Replacements in a nanobody against an IPExxxVDY family protein

The target was an IPExxxVDY family protein from Bacteroidota, or possibly one domain of it, and the binder was a 122-residue nanobody. All structures and binding outcomes here were computed, and none came from an assay.

Target sequence: MQLLTLDLEDDYLLIGIHSTEEDYRLAYLLNKHLETKLIHYKHHLDFKNSDAQFPLFEFNDENNFMSYYLINNKYIQVVKTKNEGLFEGDYSTISYLIPEKKKIDYFLKIKGCNQSNFVKKLVDKLNNINQIITAYAIDPNTLKSKNHLIF

Starting nanobody: AVQLQASGGGFVQPGGSLRLSCAASGFTLSTSRMNWFRQAPGKEREFVSEIKGSGGRTYYADSVKGRFTISRDNSKNTVYLQMNSLRAEDTATYYCAKPEITGVYEEPKYYWGQGTQVTVSS

Numbering runs sequentially along each chain rather than by an antibody scheme. In the starting model, the binder's CDR3 lay along a target strand. Binder Val104 made a backbone-to-backbone hydrogen bond with target Ala137 and rested on Lys120 and Val123 of a target helix, while binder Tyr105, Glu107 and Pro108 covered the target between Thr134 and Ile138. Binder Arg33 and Phe47 met target Ile133, and CDR2 gathered around the target's Asn130 loop, with binder Tyr59 also hydrogen bonding to target Thr20 and Glu21. This was the first working design, the best version to date against which a candidate was compared.

1. The first candidate was p.Lys52Phe + p.Tyr105Ile. In CDR2, Lys52 had rested against target Asn130, and in CDR3, Tyr105 had covered target Ala137 and Ile138. The prediction was that binding would go down sharply if this pair was applied. No reliable pose emerged, so there were no new contacts to read. Losing either the flexible, charged lysine or the broad tyrosine ring could have been responsible.

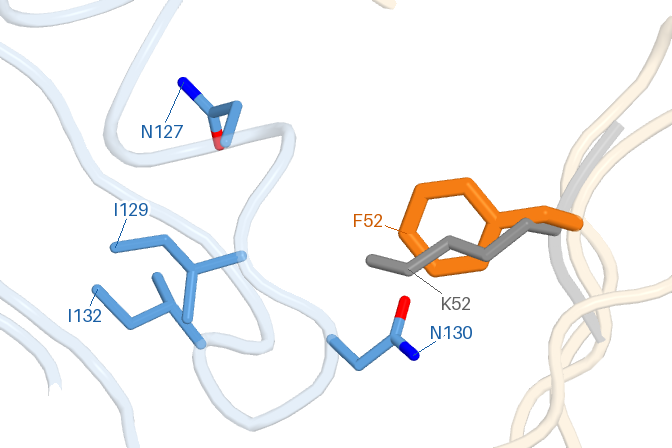
Binder p.Lys52Phe laid onto the earlier pose, with the old side chain gray, the new one orange, and target Asn127, Ile129, Asn130 and Ile132 blue. The close-ups each come from a single predicted structure, whose polar contacts are dashed; a bond that most other predictions lack is treated as absent in the text.

2. Next came p.Glu107Ile, at a CDR3 position that lay against target Tyr136. This replacement yielded a much looser predicted binder, which could not be placed on the target with confidence. One possibility is that isoleucine, which branches right beside the backbone, fitted this stretch of loop poorly.

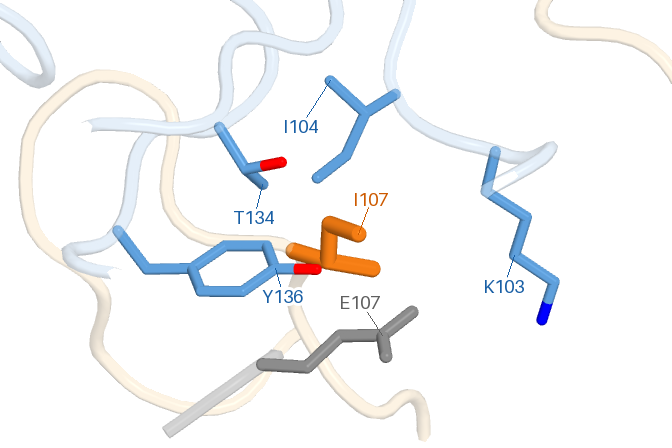
Binder p.Glu107Ile laid onto the earlier pose, near target Lys103, Ile104, Thr134 and Tyr136.

3. The pair p.Glu106Tyr + p.Tyr110Thr changed two CDR3 residues: Glu106 had grazed target Tyr136, and Tyr110 had brushed target Ile133 and Thr134. Relative to the working design, it made the modelled interaction far weaker. The pose was uncertain, and such light original contacts did not explain so large a loss.

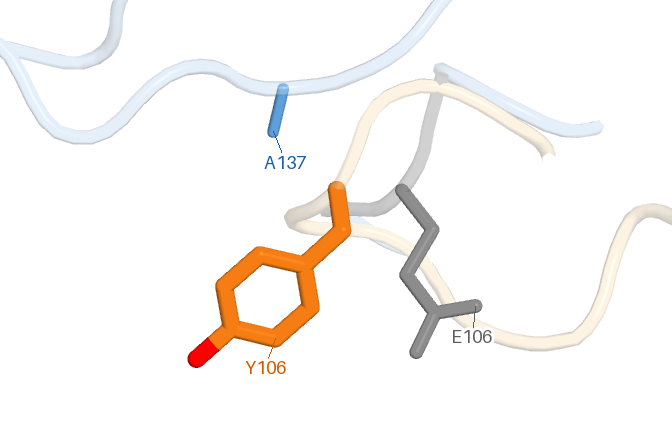
Binder p.Glu106Tyr, shown with target Ala137.

4. In p.Arg33Leu + p.Glu106Tyr, the same change beside target Tyr136 was joined by one in CDR1, where Arg33 had hydrogen bonded to the backbone of target Ile133. Here, predicted binding got much worse, and no dependable pose was found. A leucine side chain cannot donate that bond, which may have mattered, but p.Glu106Tyr had now appeared in two poor candidates and was also suspect.

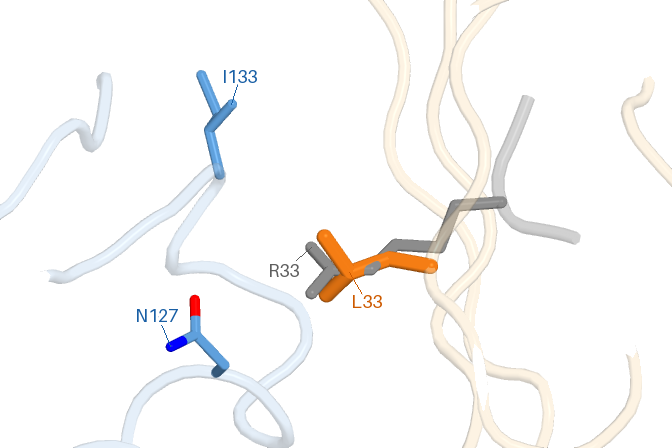
Binder p.Arg33Leu, shown with target Asn127 and Ile133.

5. The candidate p.Leu29Asp + p.Lys52Arg altered a CDR1 leucine with no consistent target contact and the CDR2 lysine on target Asn130. With both applied, binding was expected to fall steeply. The model offered no trustworthy placement. A charge at binder position 29 might have disturbed the packing that shapes CDR1, although this candidate could not separate that from the arginine's effect.

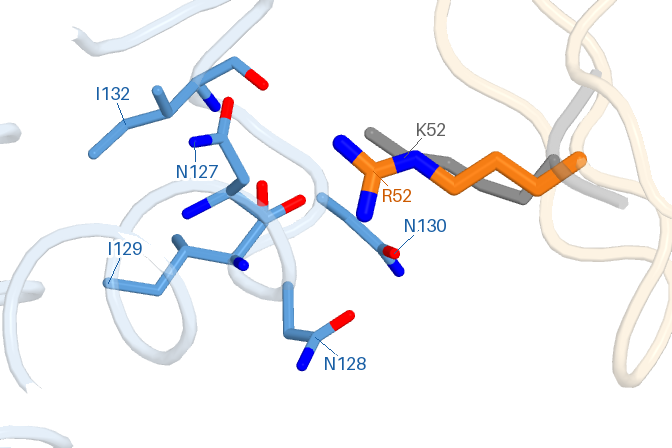
Binder p.Lys52Arg laid onto the earlier pose, near target Asn127 to Asn130 and Ile132.

6. The single replacement p.Arg57Ser shortened a CDR2 side chain that had both hydrogen bonded to and leaned on target Asn130. It yielded a tighter predicted binder and became the working design. Ser57 only skimmed that asparagine, so direct contact did not account for the gain. Perhaps a small polar residue let CDR2 settle against the target loop more easily than a long, charged one.

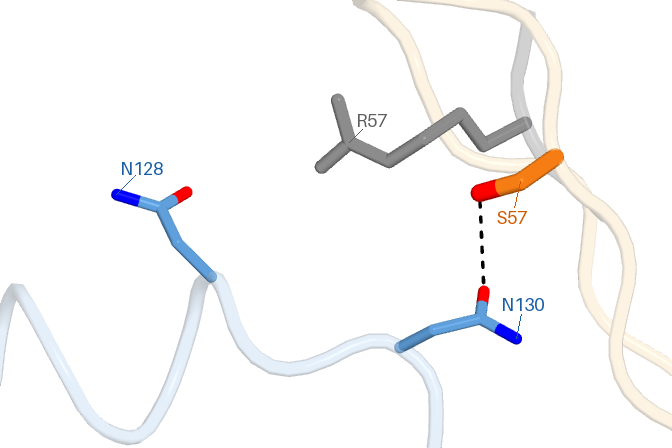
Binder p.Arg57Ser, shown with target Asn128 and Asn130.

7. Also in CDR2, p.Glu50Ala trimmed a glutamate in marginal contact with target Asn130, Ile132 and Ile133. Against the new working design, it made the computed interaction far weaker and left the pose unresolved. The glutamate may have held nearby binder side chains such as Arg33 or Lys52 in place, a role its target contacts would not reveal.

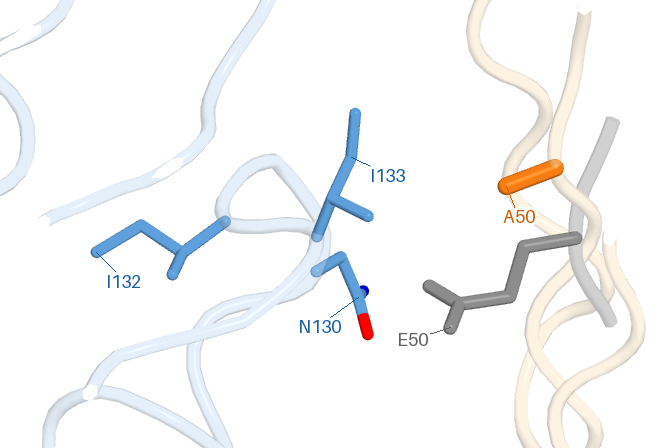
Binder p.Glu50Ala, shown with target Asn130, Ile132 and Ile133.

8. Then came p.Arg33Lys + p.Glu107Pro. In the working design, binder Arg33 hydrogen bonded to the backbones of target Asn127 and Ile133, while binder Glu107 formed a salt bridge with target Lys103 and lay on target Tyr136. For this pair, predicted binding got better, and both replacements were carried forward. Lys33 kept the bond to Ile133 and Pro107 stayed on Tyr136, but the other hydrogen bond and the salt bridge were gone. Proline can sit well against an aromatic ring and may have stiffened CDR3, though neither replacement was tested alone.

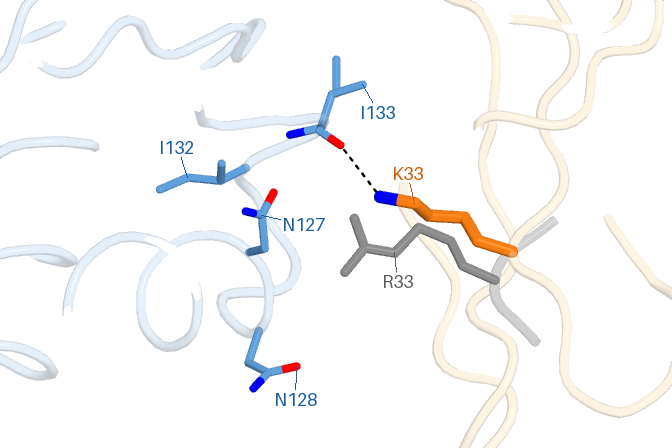
Binder p.Arg33Lys, shown with target Asn127, Asn128, Ile132 and Ile133.

9. With p.Lys52Tyr, an aromatic ring replaced the CDR2 lysine lying against target Asn130. Binding was predicted to drop a long way if this change was made. Tyr52 still rested on the same residue, so contact alone was apparently insufficient. This target loop probably suited a flexible, positive donor able to approach its backbone carbonyls, a reading that also fitted the earlier phenylalanine candidate.

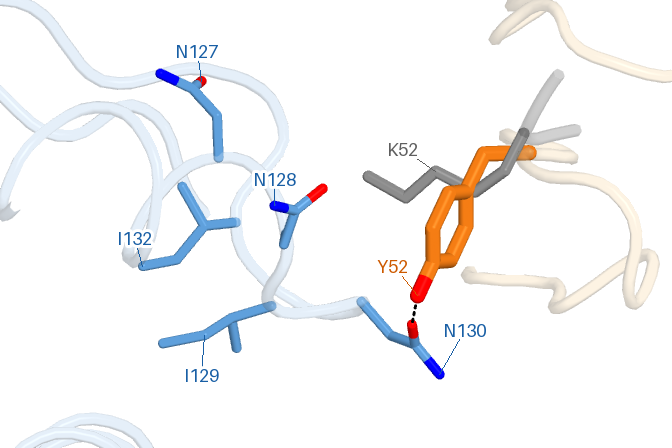
Binder p.Lys52Tyr, shown with target Asn127 to Asn130 and Ile132.

10. The replacement p.Tyr105Met removed the CDR3 ring that covered target Ala137 and Ile138. It gave a far looser binder in the prediction. Met105 still met target Ala137 but touched Asp139 in place of Ile138. A thin, flexible chain was likely a poor substitute for a flat ring on this hydrophobic patch.

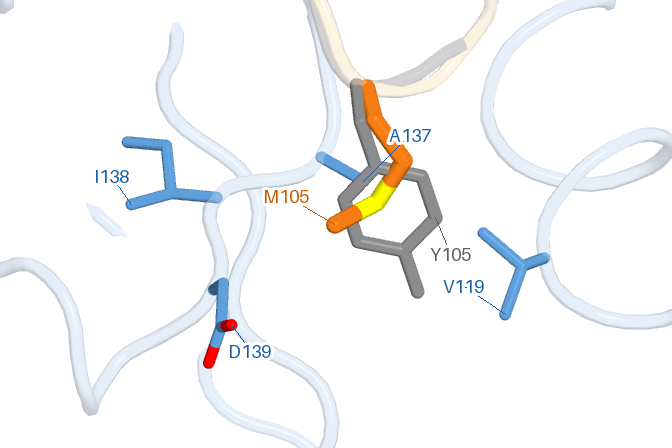
Binder p.Tyr105Met, shown with target Val119, Ala137, Ile138 and Asp139.

11. The candidate p.Leu29Val + p.Pro99Ile changed one residue in CDR1 and one at the base of CDR3, neither in sustained contact with the target. Relative to the working design, it made the predicted interaction stronger, and both replacements were kept. Val29 stayed out of the interface, whereas Ile99 now sat against target Thr134. Binder Lys52 also gained a hydrogen bond to the backbone of target Ile132, and binder Tyr110 gained one to target His18. The added packing made Ile99 the more obvious explanation, but an indirect contribution from Val29 remained possible.

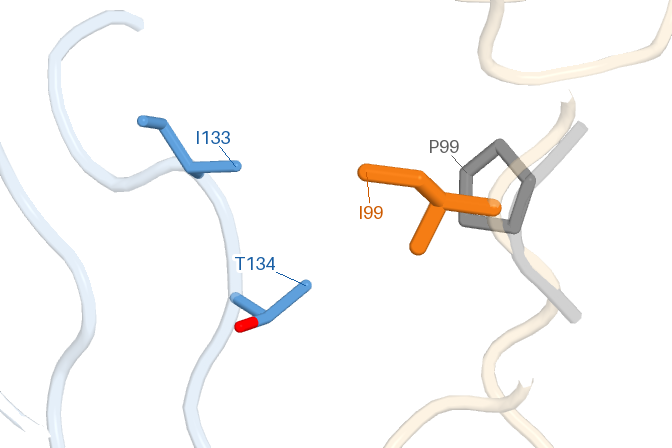
Binder p.Pro99Ile, shown with target Ile133 and Thr134.

12. In p.Tyr105Val + p.Glu106Leu, two CDR3 neighbours changed together. Tyr105 by now contacted target Val119, Ala137 and Ile138, while Glu106 only grazed target Tyr136. When it came to this pair, modelled binding got much worse. Val105 scarcely reached Ala137, and Leu106 remained at the fringe of Tyr136. Lost ring packing was the likely cause, in line with the methionine result, although the leucine may have contributed.

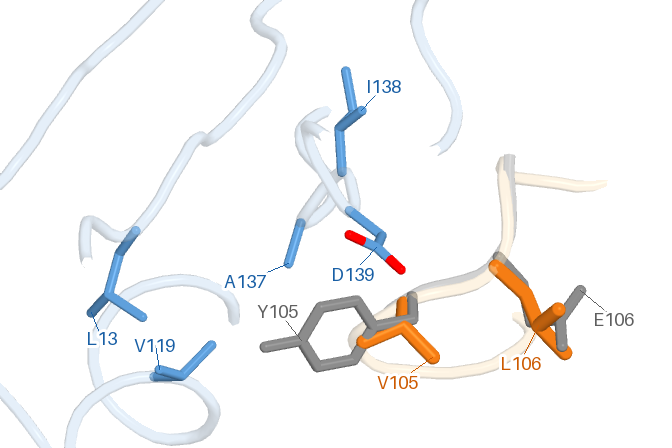
Binder p.Tyr105Val + p.Glu106Leu, shown with target Leu13, Val119 and Ala137 to Asp139.

13. Next was p.Val104Leu + p.Tyr110Asn. Binder Val104 sat against Val119, Lys120 and Val123 of the target helix and paired its backbone with target Ala137, while binder Tyr110 hydrogen bonded to target His18. Applying both was predicted to lower binding. Leu104 kept the valine's contacts and added packing on Ala137, but Asn110 had no lasting hold on the target, and binder Tyr105 came away from target Val119. Either the missing His18 bond or crowding by the larger leucine could have explained the decline.

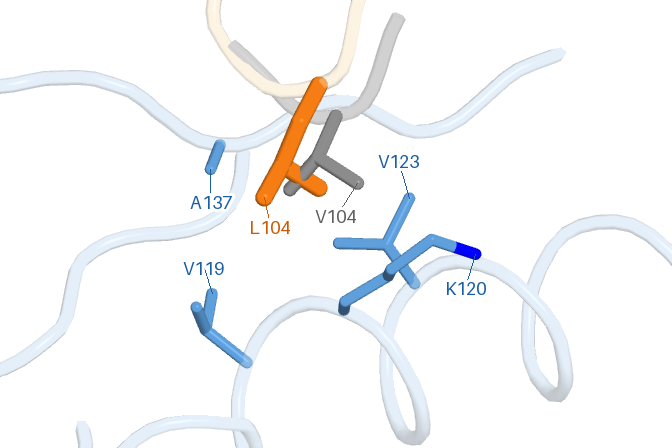
Binder p.Val104Leu, shown with target Val119, Lys120, Val123 and Ala137.

14. The pair p.Lys33Ala + p.Val104Phe changed the CDR1 lysine bonded to the backbone of target Ile133, along with the same helix-facing valine. The result was a much looser computed binder. Ala33 no longer engaged the target, and Phe104 lost target Val119 while retaining Lys120, Val123 and the backbone bond to Ala137. Removing the donor was a plausible cost, as with leucine at position 33, and the ring may also have been too bulky for its site.

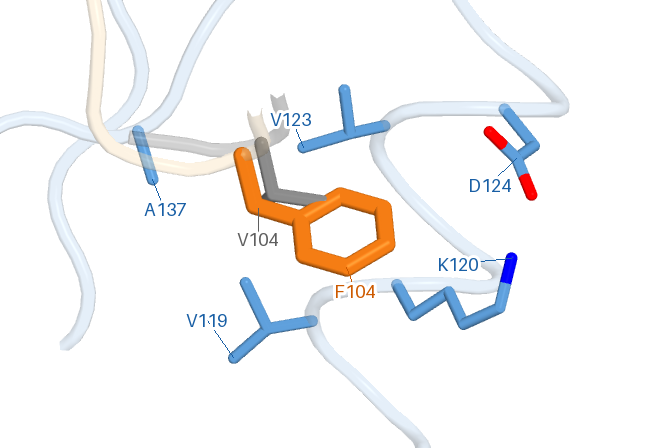
Binder p.Val104Phe, shown with target Val119, Lys120, Val123, Asp124 and Ala137.

15. In p.Lys52Arg + p.Glu106Tyr, the outgoing lysine had rested on target Asn130 and bonded to the backbone of target Ile132, and the glutamate had brushed target Tyr136. Compared with the working design, the predicted interaction was weaker. Arg52 stayed on Asn130 and hydrogen bonded to the backbones of target Asn127, Ile129 and Ile132, while Tyr106 remained peripheral. However, binder Ile101 lost contact with target Asn127, as did binder Tyr105 with target Ile138. The extra bonds apparently did not repay the loosened CDR3 packing.

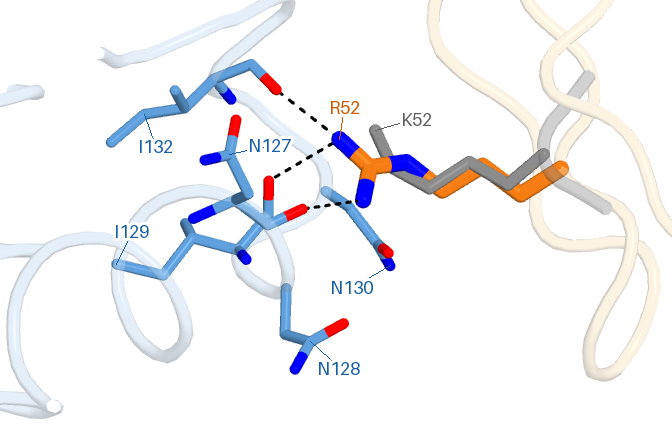
Binder p.Lys52Arg, shown with target Asn127 to Asn130 and Ile132.

16. The candidate p.Lys52Arg + p.Pro107Glu again replaced the lysine at target Asn130 and Ile132, and restored glutamate where proline lay on target Tyr136. This time, predicted binding stayed about where it was, and the working design was retained. Arg52 made the same backbone bonds as before, and Glu107 lay on Tyr136. Binder Tyr110 gained packing on target His18 and a hydrogen bond to target Thr134, while binder Ser57 and Tyr59 lost the bonds they had in the working design to target Asn130 and Thr20, respectively. Gains and losses may have cancelled. Arginine thus looked tolerable, which shifted suspicion toward its earlier partners, p.Leu29Asp and p.Glu106Tyr.

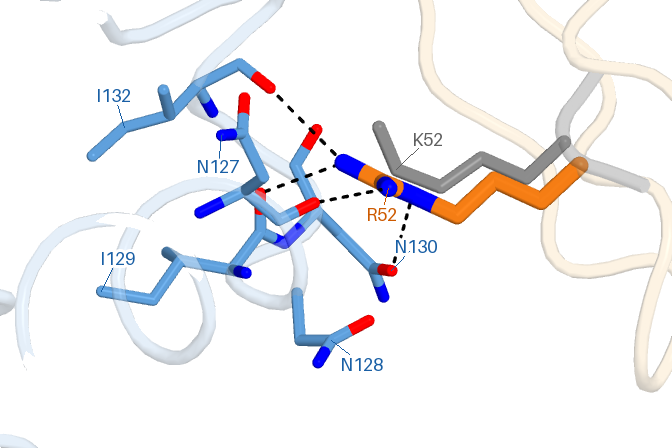
Binder p.Lys52Arg in this candidate, beside target Asn127 to Asn130 and Ile132.

The best design overall was candidate 11, carrying p.Leu29Val + p.Arg33Lys + p.Arg57Ser + p.Pro99Ile + p.Glu107Pro. Its predicted binding was far better than that of the start, and its interface was modelled with moderate confidence.

Final nanobody: AVQLQASGGGFVQPGGSLRLSCAASGFTVSTSKMNWFRQAPGKEREFVSEIKGSGGSTYYADSVKGRFTISRDNSKNTVYLQMNSLRAEDTATYYCAKIEITGVYEPPKYYWGQGTQVTVSS

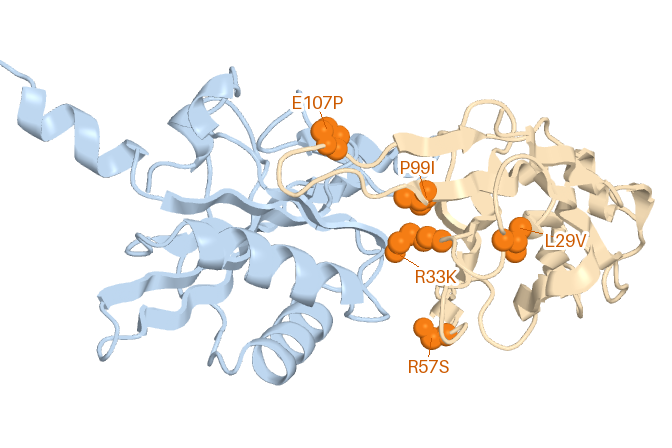
The whole final complex, with the target pale blue, the binder pale orange and side chains that differ from the start as orange spheres.

Along the target's strand and adjoining helix, the predictions favored close, largely hydrophobic packing from CDR3. That meant a compact valine at binder position 104, backbone-paired with target Ala137, and a tyrosine ring at 105 over target Val119, Ala137 and Ile138. Binder Ile99, Pro107 and Pro108 covered target Thr134 and Tyr136, with glutamate also workable at 107, and binder Tyr110 reached target His18.

Around target Asn127 to Ile133, they favored polar side chains: lysine at binder position 33 and lysine or perhaps arginine at 52 as donors to the target backbone, with a small serine at 57 and glutamate retained at 50. Binder Phe47 and Tyr59 also sat in this part of the interface but were never varied.

The clearest things to avoid, each predicted to be very costly alone, were alanine at binder position 50, tyrosine at 52, methionine at 105 and isoleucine at 107. Paired replacements also argued, less directly, against aspartate at 29, a nonpolar residue at 33, extra bulk at 104, tyrosine at 106 and a short side chain at 110.